# A Helical Minibinder on a DUF2124 Domain Protein: Nonpolar Groove and Polar Rim

The target is a DUF2124 domain-containing protein from *Methanococcus*; the sequence used may be one domain of it. The site poses a mixed chemical problem. Much of it is nonpolar, built from aliphatic and aromatic side chains on helices and strands, and calls for a binder surface that excludes water. Around this lie loops with polar side chains and exposed backbone groups, which lose their contacts with water on binding and need partners in return. A binder has to serve both kinds of surface at once.

Target sequence: MDFVKSGKCLSFFVEEFKSEIESKNAKKIVYIGSKGVCFSMAQLFGYSIRNTVKNQYFIPDAEIENSVEYELTDIGYRFFGLENKKNLINPDILVIMGGIATAHSKATPDEVNAIIKNLSPKKIIGISICNVFKHNKWLDKIDFDVLVDGTLDPVNLWKK

The starting design is a minibinder of 88 residues, mostly helical.

Starting binder sequence: SGIEDSIKFFEELLKKAKNKKARKVLKKAIKEQKKYLKELKKAGGDPKEYMKLTFKFVFNLAKIFIDYINKVGGNIDPIVKEAMPYMF

Co-folded model of the target and the binder:
């Protein structure tokens, strides 16, 4: 992966995420992240792409059975449990959030790769801080197309 | 809830942290997460209030850690390095 650019703070993080989603003309997004703050953070990222992406879903850790759909309405977010897991199949982009790669997370790279095989995403984007995917040896196991990583100052963009 | 699990994780990290600035930032992050939970309960499921509170929460949490990073000049305590990635 090659370095592309740097910026500051959460706003740059959101702007680069939005740019990558929109440049790929993505319509269906699936997030994988931790149940806690990742779920809240994914809502901010999902809001930034609200005008172009039609379907957004979230998988907590590696627990496909607990997946939810994000529905953004004129009055705010609503969340629904998925009755039909087929809605997760073939997303334009799978977003893997770095919180899942921490020592507190119960998900493993092998479990996430099983999800990748099952879902068959067109592209894989990583969002993380403190280089957690590299430090916890996820970077060699997950075939990311794009990685947005930083310590919140800076936030860095790498591409294949 | 997932935020309750996150608070417990940060509280366990706080027990391990020895550096005064690292302990302070972890305490601020814990307090912000607890405040978010209380505010969500008061909102009673109102989607607009939920969205406002959630955005406020993630921006405030990010600012707490940015302020810490600026104070330590990028020399981030190892225990704080365990906490920060969990947010994303």
């Amino acid at each position: 992966m090659d370095f592309v650019k740097s910026g500051k703070c959460l706003s740059f993080f959101v702007e680069e995420f939005k740019s990558e989603i929109e440049s790929k003309n993505a319509k269906k997004i699936v997030y994988i992240g931790s149940k806690g703050v990742c779920f809240s953070m994914a809502q901010l990222f999902g809001y930034s792409i609200r005008n172009t992406v039609k379907n957004q879903y979230f998988i907590p850790d590696a627990e496909i059975e607990n997946s939810v759909e994000y529905e953004l309405t004129d009055i705010g977010y609503r969340f629904f449990g998925l009755e039909n897991k087929k809605n997760l199949i073939n997303p334009d982009i799978l977003v893997i959030m770095g919180g899942i790669a921490t020592a507190h997370s119960k998900a493993t790279p092998d479990e996430v790769n099983a999800i990748i095989k099952n879902l068959s995403p067109k592209k894989i984007i990583g969002i993380s801080i403190c280089n957690v995917f590299k430090h916890n040896k996820w970077l060699d196991k997950i075939d990311f197309d794009v990685l947005v990583d930083g310590t919140l100052d800076p936030v860095n963009l790498w591409k294949k | 809830s997932g935020i309750e699990d996150s608070i417990k994780f940060f509280e366990e990290l706080l027990k391990k942290a020895k550096n005064k600035k690292a302990r302070k930032v972890l305490k601020k992050a814990i307090k912000e997460q607890k405040k978010y939970l209380k505010e969500l309960k008061k909102a009673g499921g109102d989607p607009k209030e939920y969205m406002k509170l959630t955005f406020k929460f993630v921006f405030n949490l990010a600012k707490i850690f940015i302020d810490y990073i600026n104070k330590v000049g990028g020399n981030i305590d190892p225990i704080v390095k365990e906490a920060m990635p969990y947010m994303f």

Binder helix 3 runs across target residues Val37, Ser40, Met41, Leu44 and Tyr47. Binder helix 4 lies near target residues Cys130 and Val132 and the loops holding Ser34, Thr102 and His104. The binder's chain end reaches a nonpolar pocket that includes target residues Phe13, Met41, Phe45, Ile127 and Ile129.

The structures are computed models, and the verdicts on binding are computed from them too; nothing here is measured. Each round is compared with the reference, meaning the best design so far, and a mutation enters the reference only if it is predicted to improve on it.

## The pocket at the binder's chain end

The variant F88M shows a plain gain in predicted affinity. Residue 88 is the last of the binder. As phenylalanine it packs against target residues Leu10, Phe13, Met41, Phe45, Ile127, Ile129 and Leu152, while its backbone hydrogen-bonds with the backbone of target Gly98. Methionine keeps that backbone bond and the contacts with Phe13, Met41, Phe45, Ile127 and Ile129, but gives up Leu10 and Leu152. The gain therefore does not come from wider contact; a flexible, nonpolar chain may simply suit this pocket better than a rigid ring. Met88 joins the reference.

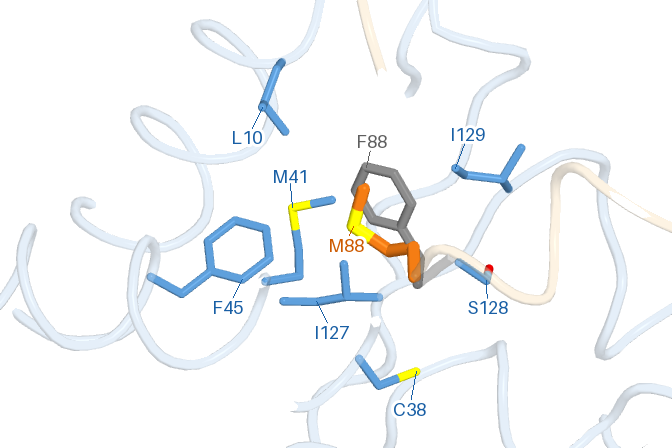
Close-up of F88M, with the old side chain in gray, the new one in orange and target residues including Met41, Phe45, Ile127 and Ile129 in blue. These views use one predicted model apiece and draw its polar contacts as dashes; the text follows the consensus of the predictions, so the two can differ.

## The middle of helix 3

F55V is predicted to leave binding to the target about unchanged. In the reference, binder Phe55 packs on target residues Gln43, Leu44, Tyr47 and Tyr77. Valine is much smaller and keeps only a marginal contact with Leu44. Elsewhere, binder Lys48 now packs on target Ile75, Phe59 on Gly7 and Lys63 on Ser6, while binder Ile69 and Ile76 both lose target Thr151. These new contacts may offset the lost aromatic surface. The reference keeps Phe55.

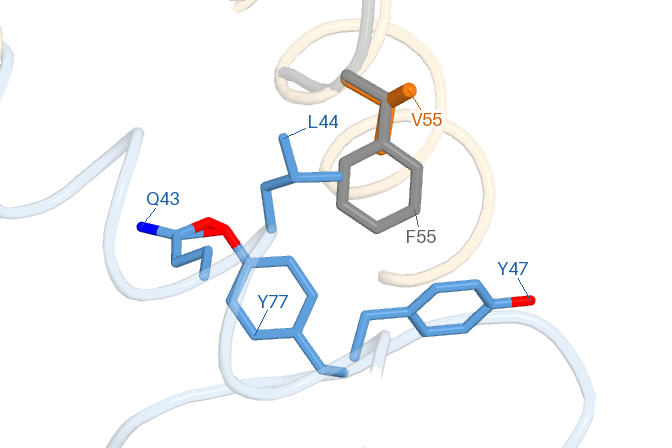
Close-up of F55V with target residues Gln43, Leu44, Tyr47 and Tyr77.

Put simply, V58A is predicted to make this binder stick to the target less tightly, by a plain margin. Binder Val58 faces the target's helical surface, packing on Ser40, Met41 and Leu44. Alanine retains only Met41. The model also loses the contact of binder Phe55 with target Gln43 and the backbone bond between binder Met88 and target Gly98. The likeliest reason is size: alanine has too little nonpolar surface to cover what valine covers. Val58 stays.

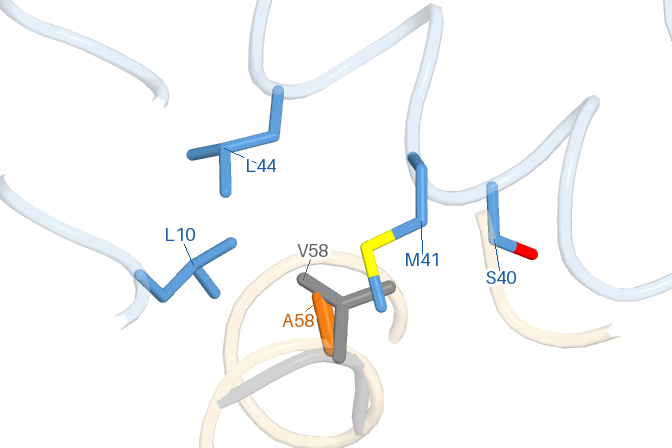
Close-up of V58A with target residues Leu10, Ser40, Met41 and Leu44.

## The rim around His104

The binder with F9Y is predicted to be a hit comparable to the reference. Residue 9 is on binder helix 1, where phenylalanine packs against target His104. Tyrosine makes the same contact, and the only other listed change is that binder Pro85 no longer packs on target Ile129. Because tyrosine keeps the aromatic ring, parity is unsurprising; its added hydroxyl gains no modelled hydrogen bond. The reference is unchanged.

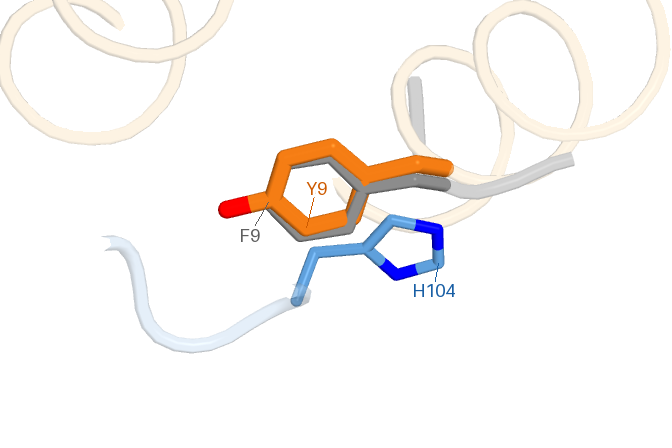
Close-up of F9Y with target residue His104.

The binder carrying Y86K is predicted to underperform the reference by a large margin. Binder Tyr86, on helix 4, packs on target residues Ser34, Thr102 and His104. With lysine, the modelled complex is too uncertain to say what the new side chain touches. One possible reason is charge, since lysine brings a positive group to a rim that already has the target's own Lys35 nearby. Tyr86 remains in the reference.

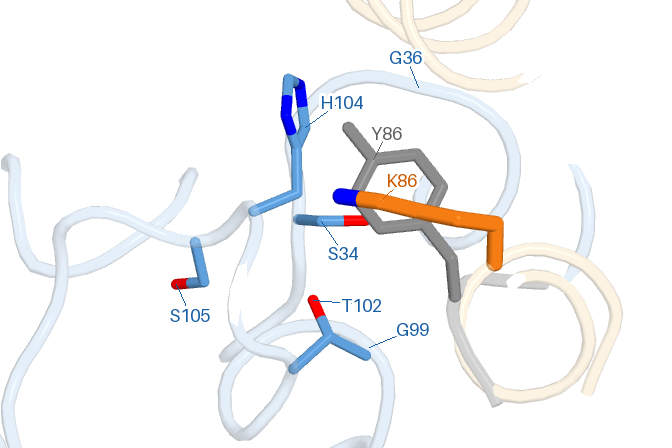
Close-up of Y86K, the variant laid onto the earlier design's pose, with target residues including Ser34, Thr102 and His104.

## Helix 4 beside Gly99 and Val132

Once P85A is considered, binding to the target is expected to increase plainly relative to the reference. Binder Pro85 packs on target Ile129 and Val132, and its backbone hydrogen-bonds with that of target Gly99. Alanine keeps the backbone bond and Val132 but drops Ile129. Its neighbors gain: binder Lys81 packs on target Cys130, while the side chains of binder Glu82 and Tyr86 hydrogen-bond to the backbones of target Ala103 and Lys35. Binder Ile69 loses Thr151. A smaller residue here may let the surrounding side chains settle better against the target. Ala85 joins Met88 in the reference.

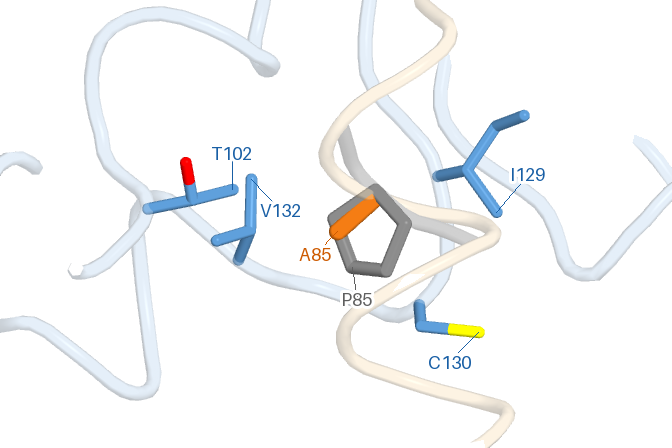
Close-up of P85A with target residues Thr102, Ile129, Cys130 and Val132.

## Val37 and the chain-end pocket

The variant F57I shows a plain loss in predicted affinity. Binder Phe57, on helix 3, packs on target Val37 and Ser40. Isoleucine is nonpolar too, but it loses Val37 and has only a slight contact with Ser40. Nearby, binder Val58 loses target Leu44, and binder Met87 loses Val37 and Ile129. The smaller side chain probably leaves part of this surface uncovered. Phe57 is retained.

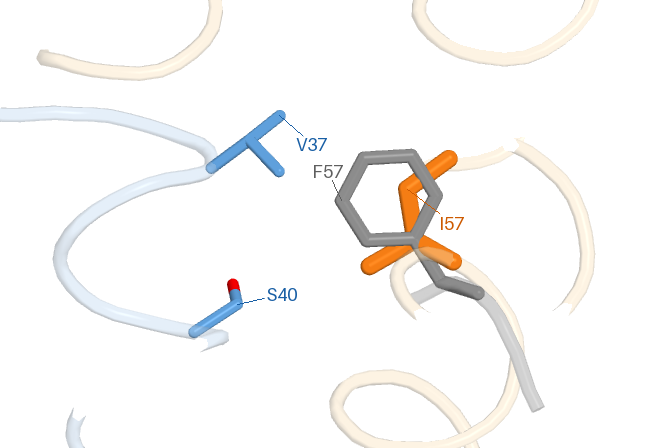
Close-up of F57I with target residues Val37 and Ser40.

M88P is predicted to weaken binding to the target greatly. The methionine carried in the reference packs on target residues Phe13, Met41, Phe45, Ile127, Ser128 and Ile129. Proline reaches only Ser128 and Ile129, leaving the pocket's aromatic residues without this partner. The model also loses the backbone bond between binder Ala85 and target Gly99, the bond from binder Glu82 to Ala103, and the packing of binder Val58 on Leu44. Proline's compact ring is probably too small to fill the space methionine fills. Met88 stays.

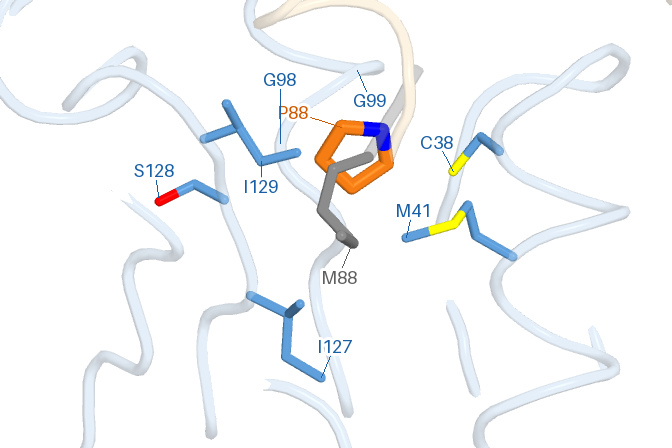
Close-up of M88P with target residues including Met41, Gly98, Ile127 and Ile129.

## The loops holding Ser34 and Ala103

Put simply, Y86D is predicted to make this binder stick to the target more tightly, by a plain margin. In the reference, binder Tyr86 packs on target residues Ser34, Thr102 and His104, its backbone hydrogen-bonds to Ser34, and its side chain hydrogen-bonds to the backbone of Lys35. Aspartate exchanges most of that packing for side-chain hydrogen bonds to Ser34, Thr102 and His104, still packing on His104. Binder Phe9 gains target Ala103, while binder Tyr50 loses its bond to Gln43 and binder Met87 loses Met41 and Leu152. A compact, negatively charged group appears to suit this polar rim. Asp86 joins Met88 and Ala85 in the reference.

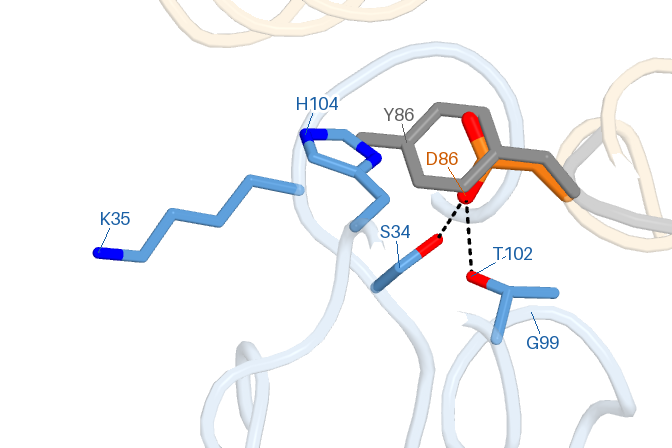
Close-up of Y86D with target residues Ser34, Lys35, Gly99, Thr102 and His104.

The binder with E82R is predicted to be a far weaker hit than the reference. Binder Glu82, one helical turn before Asp86, packs on target Thr102, and its side chain hydrogen-bonds to the backbone of Ala103. Arginine loses both interactions and only grazes Ala103. Binder Phe9 also loses Ala103, Asp86 loses its bond to Ser34, and Met88 loses its backbone bond with Gly98, although binder Tyr50 regains packing and a hydrogen bond with Gln43. Reversing the charge is a plausible cause. Glu82 is kept.

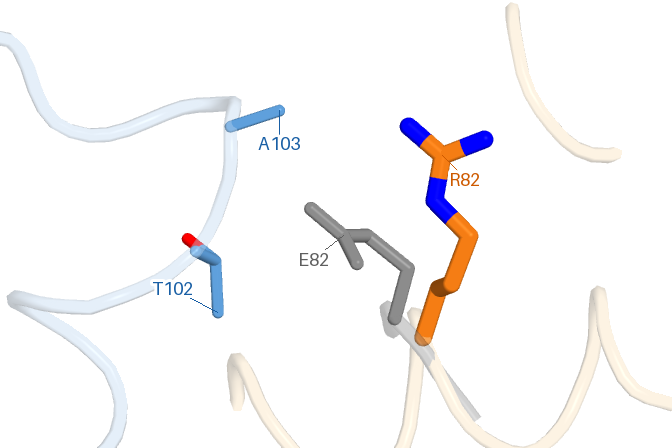
Close-up of E82R with target residues Thr102 and Ala103.

## Along helix 3, from its start to its middle

The binder carrying P47L is predicted to underperform the reference plainly. Binder Pro47 sits near the start of helix 3 and packs on target Ile75 and Gly76. Leucine keeps both and adds Tyr77 and Arg78, while binder Tyr50 gains packing and a hydrogen bond with Gln43. On contacts alone this looks like an improvement, so the contacts do not explain the predicted loss. Pro47 remains.

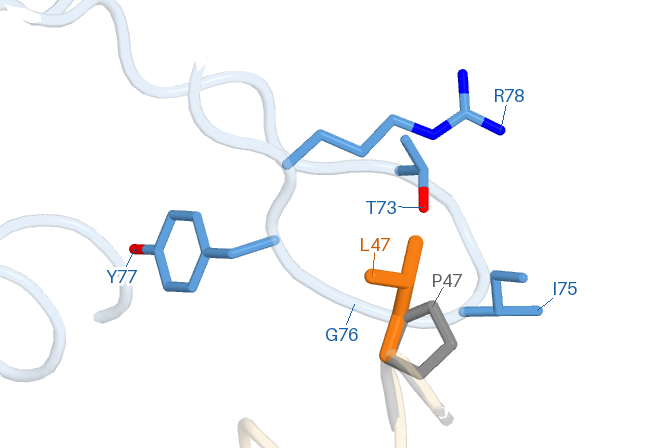
Close-up of P47L with target residues Thr73, Ile75, Gly76, Tyr77 and Arg78.

Once F55T is considered, binding to the target is expected to decrease greatly relative to the reference. Binder Phe55 packs here on target residues Gln43, Leu44 and Tyr47; threonine keeps only Leu44. Binder Ser6 gains side-chain hydrogen bonds to the backbones of Lys35 and Val37, and binder Gln33 packs on Val37. Against that, binder Met51 loses Gly76, and Met88 loses its backbone bond with Gly98. Valine, close to threonine in size, is predicted to hold level at this position, though in an earlier reference, so threonine's polarity may be what hurts. Phe55 stays.

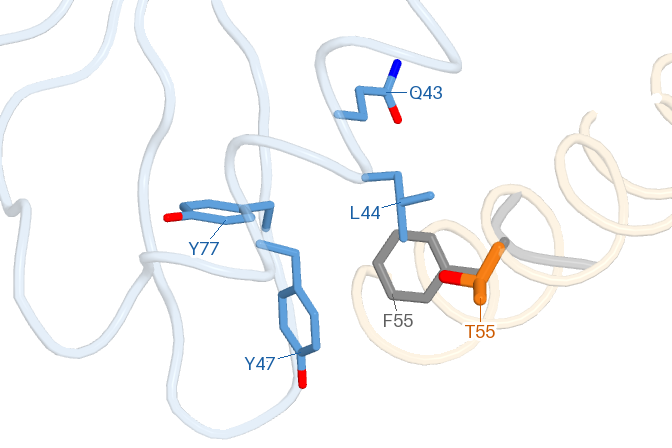
Close-up of F55T with target residues Gln43, Leu44, Tyr47 and Tyr77.

The variant F59W shows parity in predicted affinity. Binder Phe59 packs on target Leu10 and Leu44. Tryptophan keeps both and adds Ser11, with no other listed change. Both side chains are large, mostly nonpolar aromatics, which probably explains why one can stand in for the other. The extra contact brings no predicted advantage, and the reference keeps Phe59.

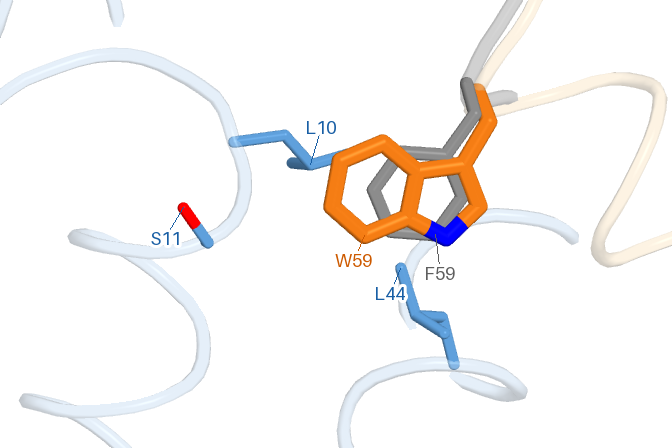
Close-up of F59W with target residues Leu10, Ser11 and Leu44.

## Tight packing on helix 4 and helix 3

A85H is predicted to weaken binding to the target greatly. The alanine in the reference packs on target Val132 and shares a backbone hydrogen bond with Gly99. Histidine still packs on Val132, adds packing on Cys130 and makes a side-chain hydrogen bond to the Cys130 backbone, but the Gly99 bond disappears. So do the contact of binder Phe9 with Ala103 and the hydrogen bonds from binder Glu82 to Ala103 and from Asp86 to Ser34. The larger side chain may be crowding a close approach. Ala85 is retained.

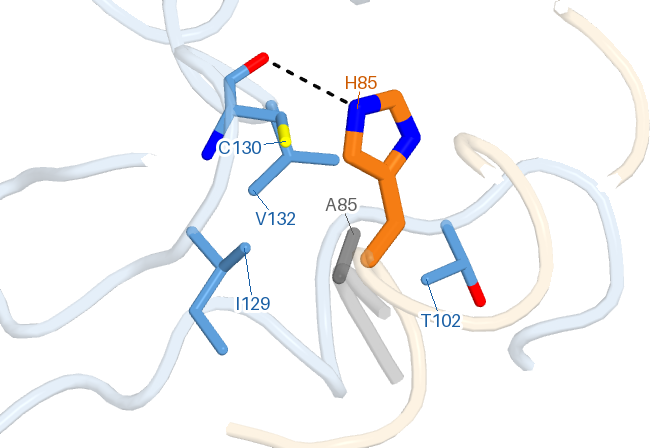
Close-up of A85H with target residues Thr102, Ile129, Cys130 and Val132.

Put simply, V58E is predicted to make this binder stick to the target much less tightly. Binder Val58 packs on target Ser40, Met41 and Leu44. Glutamate keeps Ser40 and Met41 and hydrogen-bonds through its side chain to the Met41 backbone, but loses Leu44. Binder Tyr36 gains a bond to Ser40, and binder Tyr50 gains packing and a bond with Gln43. The losses are binder Phe57 on Ser40, Leu61 on Val37, and the backbone bond of Met88 with Gly98. A charged group in a largely nonpolar patch probably costs more than its new hydrogen bond returns. Val58 stays.

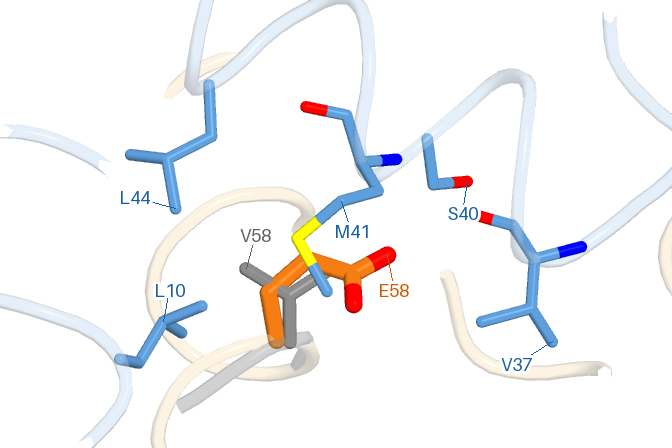
Close-up of V58E with target residues Leu10, Val37, Ser40, Met41 and Leu44.

## Helices 1 and 4 at the Ala103 loop

The binder with F9D is predicted to be a plainly weaker hit than the reference. Binder Phe9 packs on target Ala103 and His104, whereas aspartate makes no lasting contact with the target. Binder Asp86 also loses its hydrogen bond to Ser34, while Tyr50 gains packing and a bond with Gln43. Aspartate is smaller and has no aromatic surface to lay against His104, which fits both this loss and the parity predicted for tyrosine. The reference keeps Phe9.

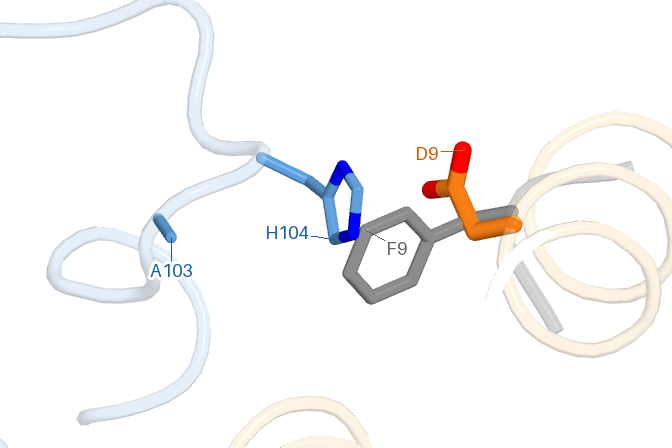
Close-up of F9D with target residues Ala103 and His104.

The binder carrying E82Q is predicted to underperform the reference plainly. Glutamine is nearly the same size as glutamate but has no charge. It loses the side-chain hydrogen bond to the backbone of target Ala103 and retains only a faint contact with Thr102. Binder Asp86 again loses Ser34, and Tyr50 again gains Gln43. The negative charge of Glu82 may therefore matter, a reading that also fits the large predicted loss with arginine. Glu82 stays.

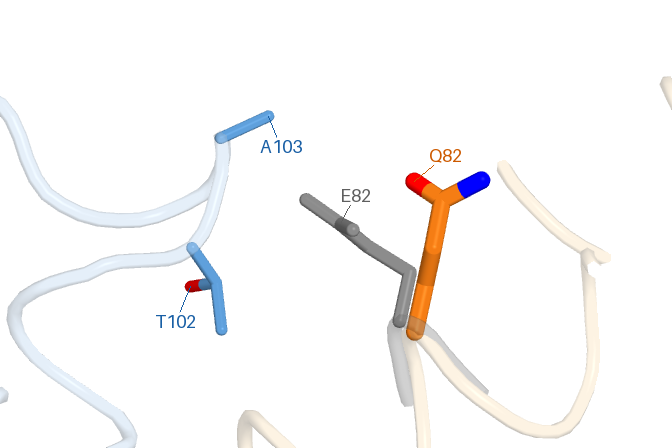
Close-up of E82Q with target residues Thr102 and Ala103.

## The start of helix 3 against Ile75 and Gly76

Once P47V is considered, binding to the target is expected to decrease plainly relative to the reference. Like leucine before it, valine keeps the contacts of binder Pro47 with target Ile75 and Gly76 and adds Tyr77 and Arg78. Binder Tyr50 also gains Gln43. Farther away, the model loses the bonds from binder Glu82 to Ala103 and from Asp86 to Ser34, and the backbone bond of Met88 with Gly98. Those losses accompany the weaker prediction, but nothing at residue 47 itself shows why they occur. Pro47 stays.

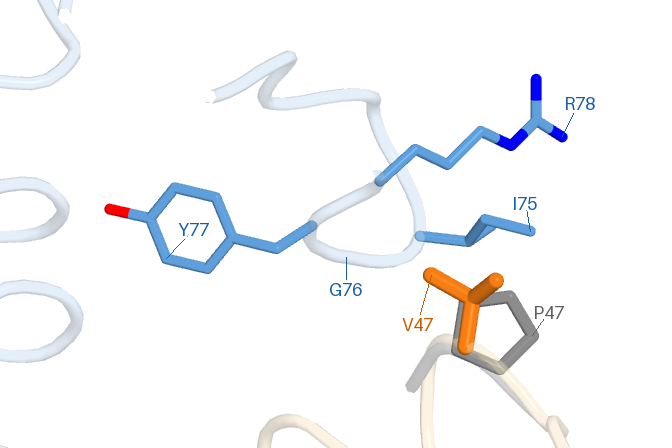
Close-up of P47V with target residues Ile75, Gly76, Tyr77 and Arg78.

## The assembled interface

The best design overall carries F88M/P85A/Y86D and is predicted to bind far better than the starting design.

Final binder sequence: SGIEDSIKFFEELLKKAKNKKARKVLKKAIKEQKKYLKELKKAGGDPKEYMKLTFKFVFNLAKIFIDYINKVGGNIDPIVKEAMADMM

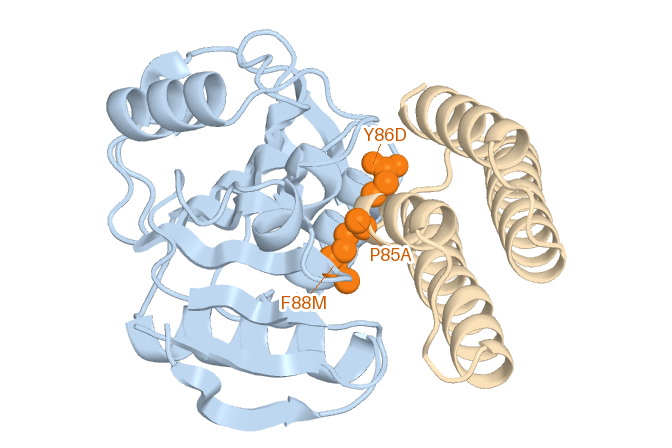
The whole final complex, with the target in pale blue, the binder in pale orange and the side chains that differ from the start as orange spheres.

## What this target wants from a binder

The predictions favor a nonpolar face on binder helix 3. Position 58 calls for valine: alanine covers too little and glutamate brings charge into the patch. Position 57 favors phenylalanine over isoleucine against target Val37 and Ser40. Position 59 accepts either phenylalanine or tryptophan beside Leu10 and Leu44. Position 55 should stay nonpolar; valine is predicted to match phenylalanine in an earlier reference, while threonine is much worse. At position 47, proline is favored over leucine and valine, for reasons the contacts leave open.

At the chain end, the pocket around target residues Phe13, Met41, Phe45, Ile127 and Ile129 favors methionine over phenylalanine, and strongly disfavors proline. At position 85, beside Gly99 and Val132, small alanine is preferred to proline and far preferred to histidine.

The rim asks for different chemistry. Position 86 favors aspartate, which can hydrogen-bond to target Ser34, Thr102 and His104, over tyrosine, and lysine fares far worse there. Position 82 favors glutamate near Thr102 and Ala103; removing its charge is predicted to hurt, and reversing it to hurt more. Yet negative charge is not welcome everywhere on this edge: position 9 needs an aromatic side chain against His104, with phenylalanine and tyrosine predicted equal and aspartate worse.

What to avoid, then, is positive charge at positions 82 and 86, polar or charged groups in the middle of helix 3, and bulk at position 85. Added contacts are a poor guide by themselves, since both replacements at position 47 touch more of the target and are still predicted to bind less well.